The target was a plasmid mobilization protein from Flavobacteriales, or possibly one domain of it: MNKTKRIEIRLTLLEEKLLKVKAKETGLPVSSYVRNCALGKKLPKQLNESELETYRELKKFYNNFSSISNLLKKGDYGSMLSEISLVQQEILLHLQKIRHDK

The starting binder was an 82-residue minibinder: MLEELRRAARRLYRRYLRSRDPEAREQYRFLVGLISLVEAYYELAEERPEGLSGEELERIVARRARERARELAEEMRREAAR

The predicted pose of the binder on its target:
Amino acid sequence: MNKTKRIEIRLTLLEEKLLKVKAKETGLPVSSYVRNCALGKKLPKQLNESELETYRELKKFYNNFSSISNLLKKGDYGSMLSEISLVQQEILLHLQKIRHDK
Amino acid sequence: MLEELRRAARRLYRRYLRSRDPEAREQYRFLVGLISLVEAYYELAEERPEGLSGEELERIVARRARERARELAEEMRREAAR
Repeated sequence: MNKTKRIEIRLTLLEEKLLKVKAKETGLPVSSYVRNCALGKKLPKQLNESELETYRELKKFYNNFSSISNLLKKGDYGSMLSEISLVQQEILLHLQKIRHDK
Repeated sequence: MLEELRRAARRLYRRYLRSRDPEAREQYRFLVGLISLVEAYYELAEERPEGLSGEELERIVARRARERARELAEEMRREAAR
């Protein structure tokens, strides 16, 4: 069946990255991956333990930045600075894990 | 703090570039994006702007983050070419 229709969606930086990682691990283009997930189809690949750990870390960053974004929308700049400091610590820890990967 | 993070990222970029691993390169591009986004939020939080909607503020953050990510990536490519 020929695909003749298009839908566009807007994504944050982290949403795009998470989708690209998930699509890459299935071996599908991002559009095919999204279509398959939305239509409830089984995917050809599953995440191994290393890929699953990466996915969990990406989700953590996604949640952290979502919190910062919400505080920005409230104009709570003091709390933003606190949350930013926590995210900076998480990034440094992530860098250490990459350097010392087992 | 932001400078420390950027220095650490530069050191890791050089290390992963030597490996020529596509996965390492993608991890590094993602890290550049994270650092740039943190910096954009940090700068805005210190400015403490008033009279702007949340949507306007998020557009400013997105623009600044893209600019910083581009600048950092270009800087690292220039350093690696030397």

The site was largely helical, with a hydrophobic surface that included target F61, F65, L72, M80, I84 and I91. The binder's second helix lay along it, flanked by the first and third. Every structure and binding effect here was computed, not measured in a laboratory. Each mutant was compared with the reference, the best design up to then, and changes always refer to binder residues.

The first mutant, L2I, V38N and P49D, lost a great deal of predicted strength against the reference. L2 had only grazed the target, but V38 had rested on target F65 and Q88, and P49 had held target Y77 by packing and a backbone hydrogen bond. No reliable pose emerged, perhaps because polar groups suited these spots poorly.

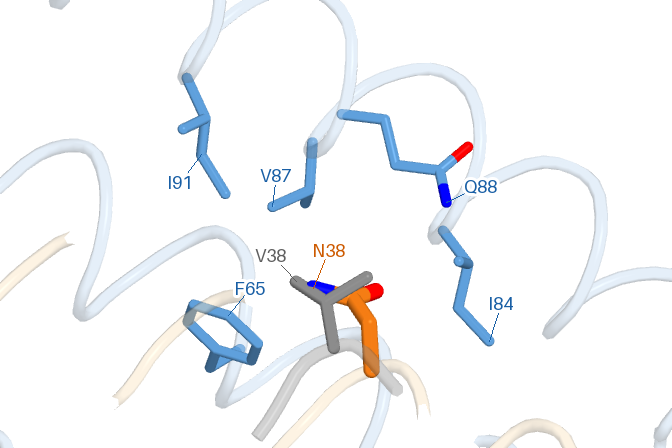
V38N overlaid on the earlier pose near target F65 and Q88, with the old side chain gray, the new one orange and target residues blue. Only one of the repeated predictions is pictured each time, with dashes for its possible hydrogen bonds; the text follows the consensus of the predictions, so the two can differ.

After F30H, Y41K and R48W, the binder likely bound far more loosely. F30 had touched target L14, K17, L58 and F61, and R48 had leaned on target Y77. Y41 had sat among target F65, I68, L72, M80 and I84, a greasy setting where a lysine charge was plausibly costly. The complex could not be modelled with confidence.

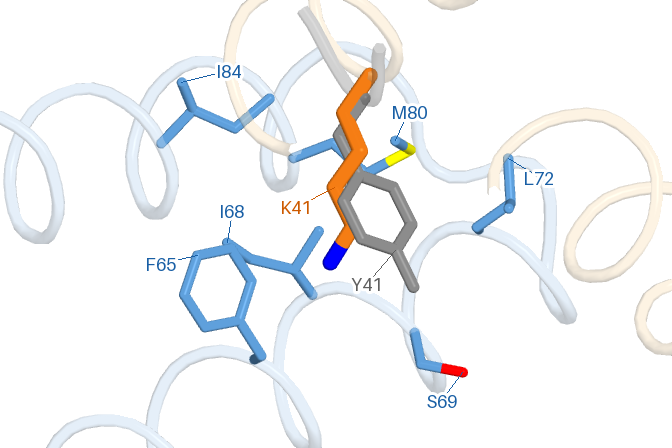
Y41K overlaid on the earlier pose, with target F65, I68, L72, M80 and I84.

The short version for L31A with Y41F: likely much worse binding, with no dependable pose. Alanine shortened a side chain that had reached target L95, while phenylalanine kept the ring at 41 and dropped its hydroxyl. Either loss could have mattered.

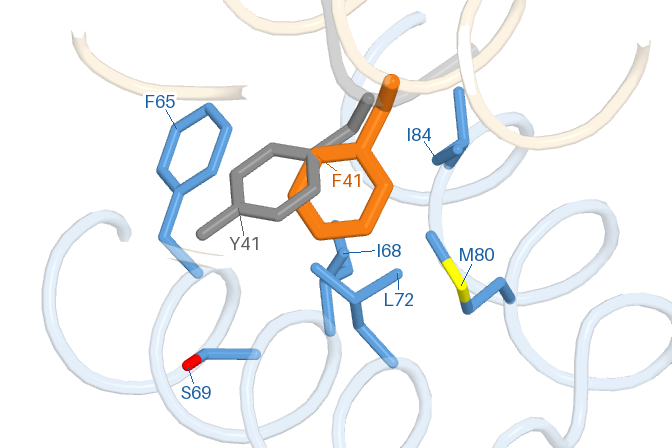
Y41F overlaid on the earlier pose, with target F65, S69 and M80.

Next came F30I with E58D, probably tighter than the reference. The pose shifted, and I30 lay against target L58 and K59. On the third helix, E58 had hydrogen-bonded to target S69 and touched L72; the shorter D58 instead formed a salt bridge with target K73, which binder L57 now also touched. The charge pairing may have helped, though neither change was tested alone. This mutant became the reference.

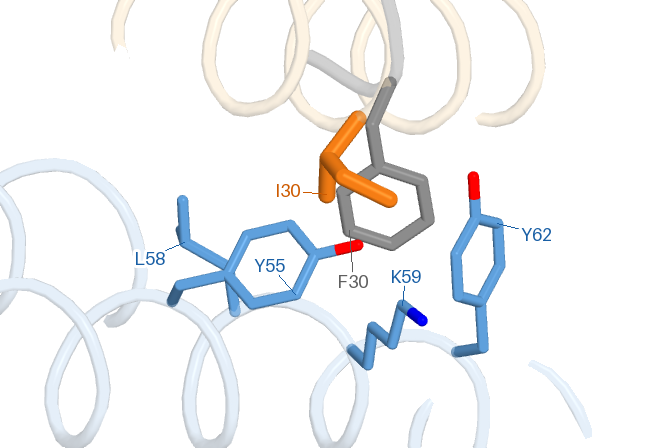
F30I, with the old binder overlaid on the new pose, near target L58 and K59.

I'd call L5F, R11H and A45H a heavy loser for predicted binding. L5 had nestled against target Q88, I91 and L92, and A45 against target M80 and L81, whereas R11 had been peripheral. No trustworthy pose remained, and rings may have crowded the two packed positions.

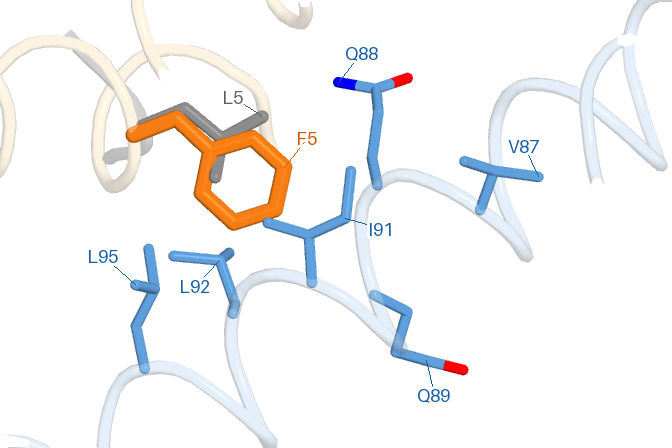
L5F overlaid on the earlier pose, with target Q88, I91 and L92.

The interaction made by the I30F and L57M mutant was predicted to be far weaker, and its placement was uncertain. I30 had met target L58 and K59, and L57 target L72 and K73. Phenylalanine had served in the starting design, so the trouble may have been methionine, or the ring's fit alongside D58 in the shifted pose.

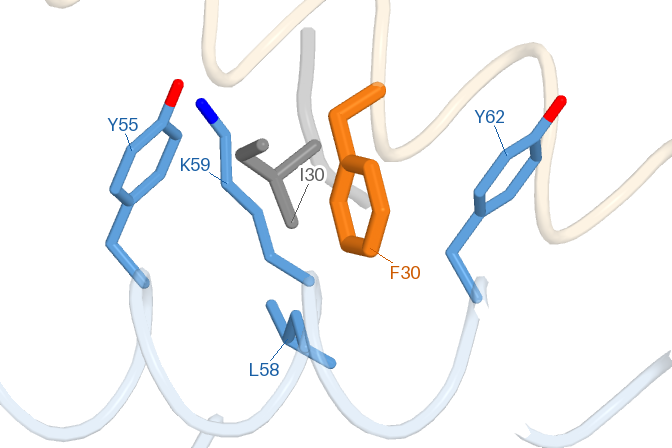
I30F near target Y55, L58, K59 and Y62.

With P22N, V38A and R48L, the binder likely bound much more loosely and found no convincing pose. P22 had made no lasting target contact. The other changes trimmed side chains that had met target F65 and Q88, and target Y77, respectively, but the blame could not be divided.

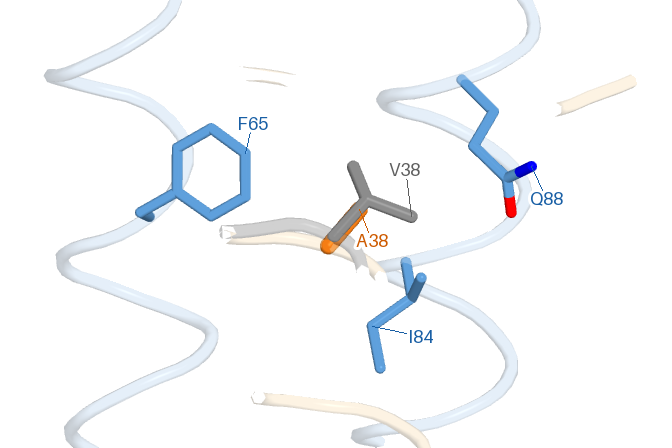
V38A overlaid on the earlier pose, with target F65, I84 and Q88.

For L5Y with E23F, the verdict was likely much worse binding. Yet Y5 kept the leucine's partners and added a hydrogen bond to the backbone of target Q88, while F23 kept target L47 and reached E51. The contacts did not explain the loss, a reminder that touching more need not mean fitting better.

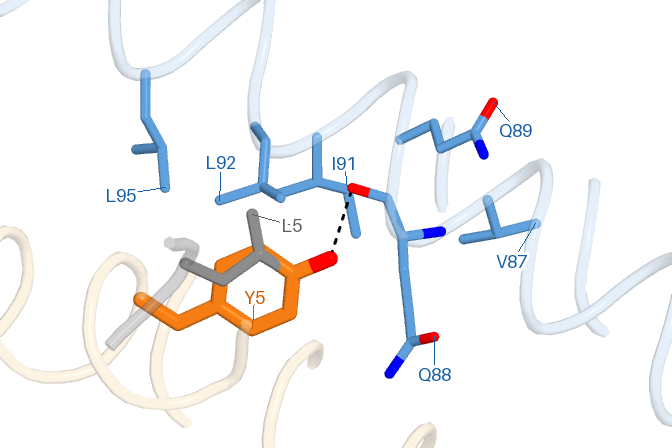
L5Y with target Q88, I91 and L92.

Then came E4R, R11Q and D21M, probably far looser than the reference. Position 4 still touched target L92, position 11 moved from grazing target H100 and D101 to grazing R99, and position 21 lost a faint contact with target K45. These small differences left the drop unexplained, although every change altered charge.

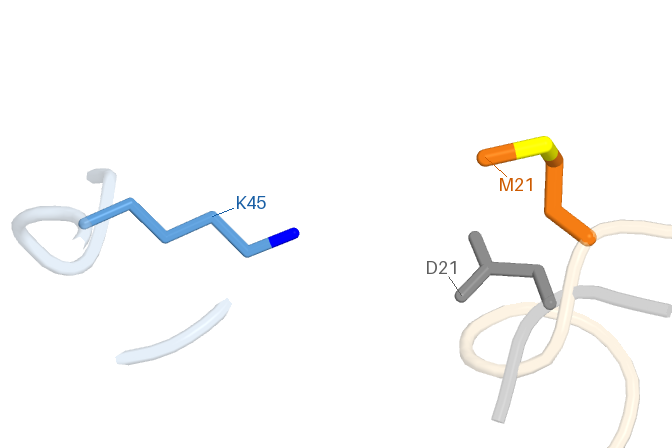
D21M and target K45.

I'd call R14A, L44D and V61P a clear loser, with far poorer predicted binding and no settled pose. R14 had lacked a steady target partner, L44 had covered target L72, and V61 had brushed it. A carboxylate against leucine and a proline within the third helix were both plausible liabilities.

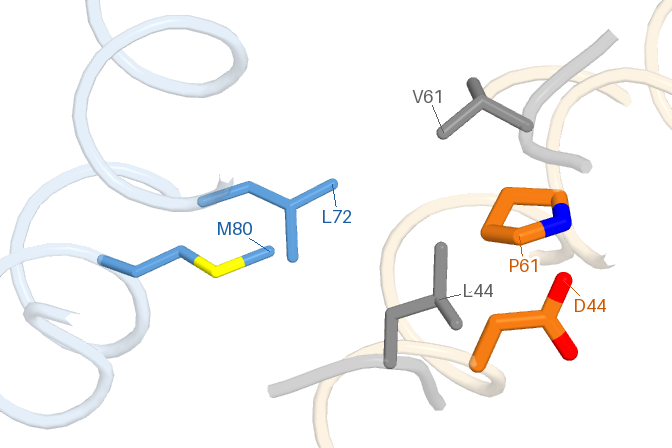
V61P and L44D overlaid on the earlier pose, with target L72 and M80.

The L31F and V38A mutant roughly kept the predicted strength of the reference. F31 extended the leucine's contact with target L95 to F61, I91 and H94, while A38 kept target F65 but lost Q88. The pose shifted, bringing binder A8 and R15 to target L95 and I98. Gains may have offset losses, and evidently alanine at 38 could be tolerated. The reference stayed.

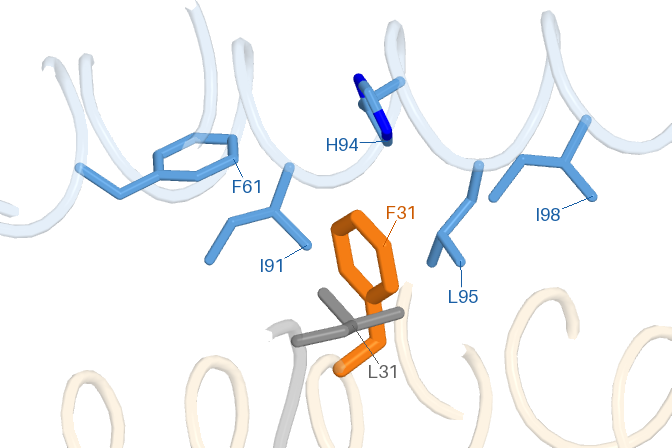
L31F with target F61, I91, H94 and L95.

After L5W and P22S, binding was likely far looser, and no pose was credible. P22 had no regular target partner, whereas L5 had fitted against target Q88, I91 and L92. Every aromatic tried at 5 had now accompanied a large loss, suggesting a preference for leucine, though each came with other changes.

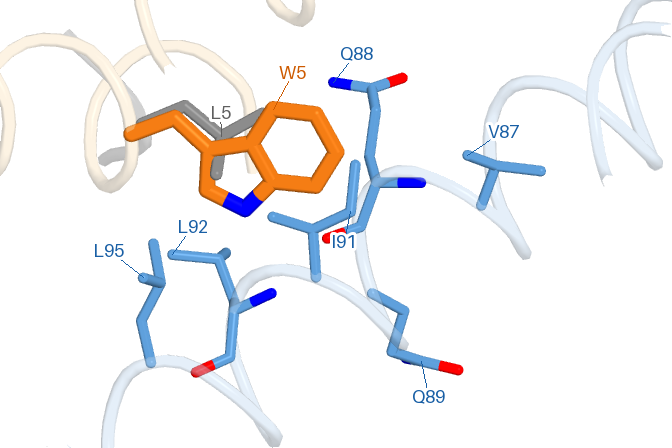
L5W overlaid on the earlier pose, with target Q88, I91 and L92.

In short, I30P with Y41I meant likely much worse binding, without a reliable complex. Proline probably disturbed the second helix where it met target L58 and K59. Isoleucine stayed hydrophobic but may not have spanned the tyrosine's broad patch, which now included target S69.

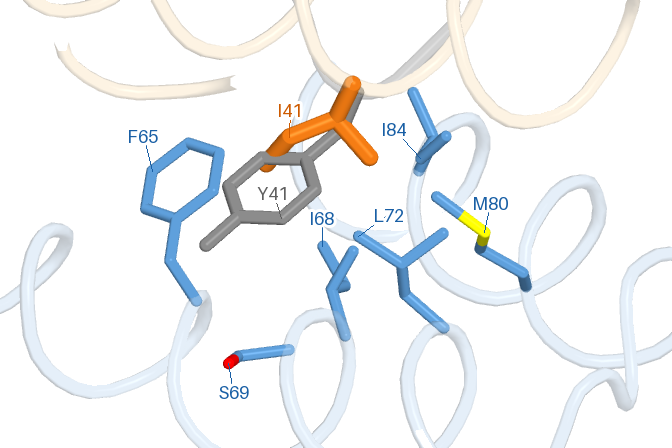
Y41I overlaid on the earlier pose, with target F65, S69, L72 and M80.

The next mutant, M1H, E23R and E26Q, was probably tighter than the reference. H1 settled on target Q88, which methionine had only skimmed. E23 had leaned on target L47; R23 hydrogen-bonded to its backbone and touched target L52. Position 26 had no steady partner before or after. Binder R15, A24 and Q27 also gained contacts, with target Q46, L47 and R56 respectively. Removing acidic groups may have suited a region bearing target E49 and E51, though no change was isolated. All three were carried forward.

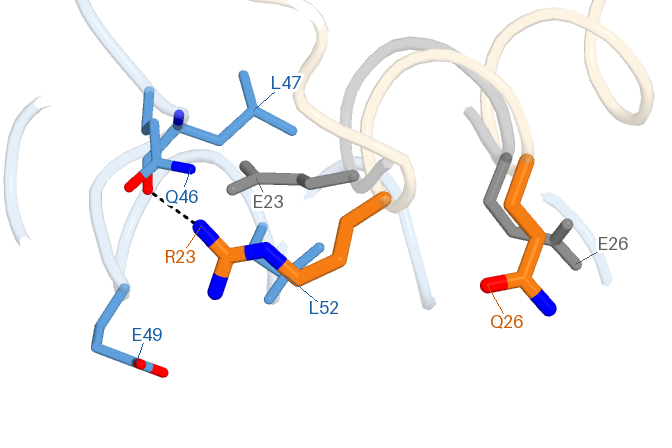
E23R and E26Q, with the old binder overlaid on the new pose, near target Q46, L47, E49 and L52.

I'd call L34Y with G54D a severe loser for predicted binding. L34 had been surrounded by target L58, F61, Y62 and I91, while G54 had just brushed target K73. No firm pose was found, and the tyrosine may have been too bulky.

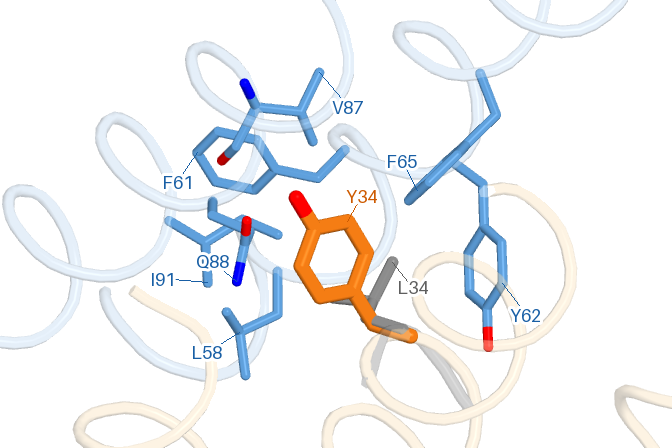
L34Y overlaid on the earlier pose, with target L58, F61, Y62 and I91.

The Q27E, L34F and P49R mutant lost much of the reference's predicted strength and could not be placed confidently. Q27 had lain against target Y55 and R56, and P49 against target Y77. The ring at 34 lacked a hydroxyl this time, which fitted the idea of crowding without proving it.

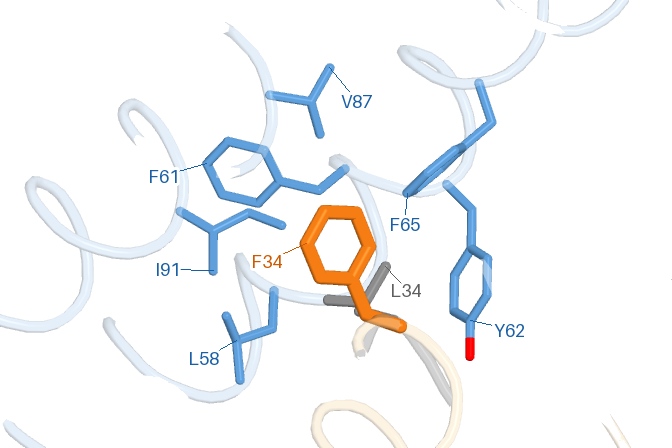
L34F overlaid on the earlier pose, with target L58, F61, Y62 and I91.

After Y41V and R48I, the binder likely bound far more loosely, with its pose in doubt. Short, branched side chains replaced the tyrosine in the patch around target F65 and the arginine on target Y77. Both probably lacked the reach of the originals.

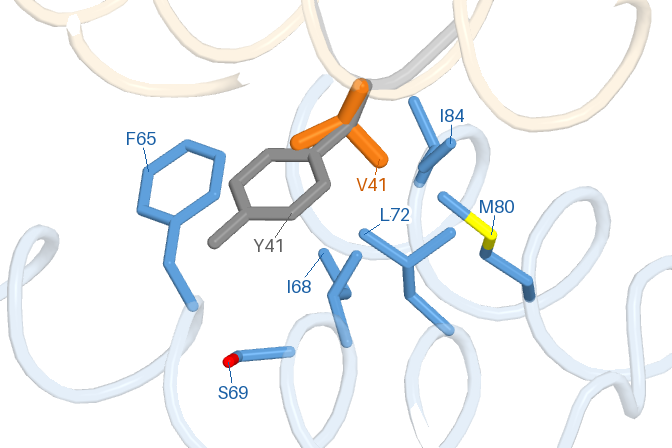
Y41V overlaid on the earlier pose, with target F65, L72, M80 and I84.

The short version for Q27F, Y42F and A45S: likely much worse binding, and no secure pose. Y42 had packed against target L81, I84 and Q88 and hydrogen-bonded to Q88, which a phenylalanine side chain could not do. Serine put a hydroxyl by target M80 and L81, and the ring at 27 added bulk by target Y55 and R56. Any of these could have contributed.

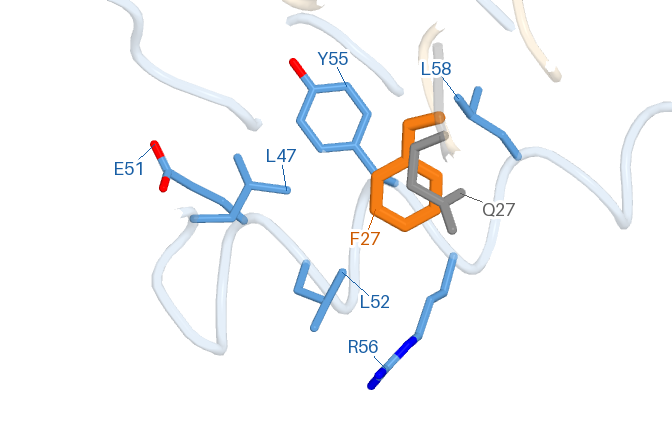
Q27F overlaid on the earlier pose, with target L52, Y55 and R56.

The best design carried M1H, E23R, E26Q, F30I and E58D, and had a confidently modelled interface and better predicted binding than the start: HLEELRRAARRLYRRYLRSRDPRARQQYRILVGLISLVEAYYELAEERPEGLSGEELDRIVARRARERARELAEEMRREAAR

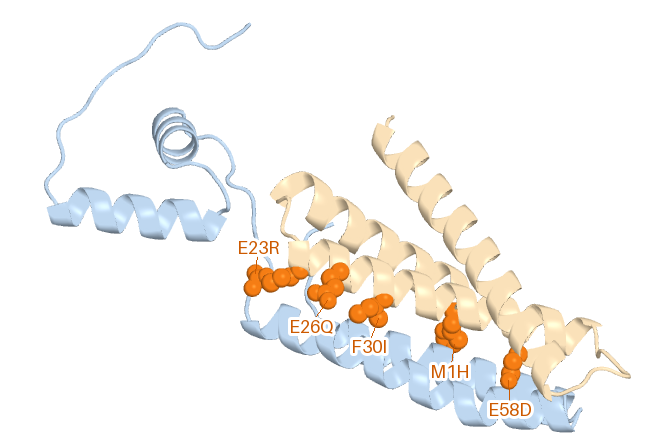
The final complex, with the target pale blue, the binder pale orange and the changed side chains as orange spheres.

So what did this target want? The predictions favored a hydrophobic second helix: I30 on target L58 and K59, leucine at 34 by target F61 and Y62, leucine or phenylalanine at 31, a small nonpolar residue at 38, and tyrosine at 41 across the patch from target F65 to I84. Binder Y42, L44, A45, R48 and P49 continued that surface to target Y77, and L5 covered target I91 and L92.

At the edges, they favored polar partners, with binder R23 at the backbone of target L47 and binder D58 at target K73. They disfavored mutants with rings at 5 or 34, any tested replacement of Y41, charges on hydrophobic patches, or prolines inside helices. Since changes always came in groups, these preferences remained inferences.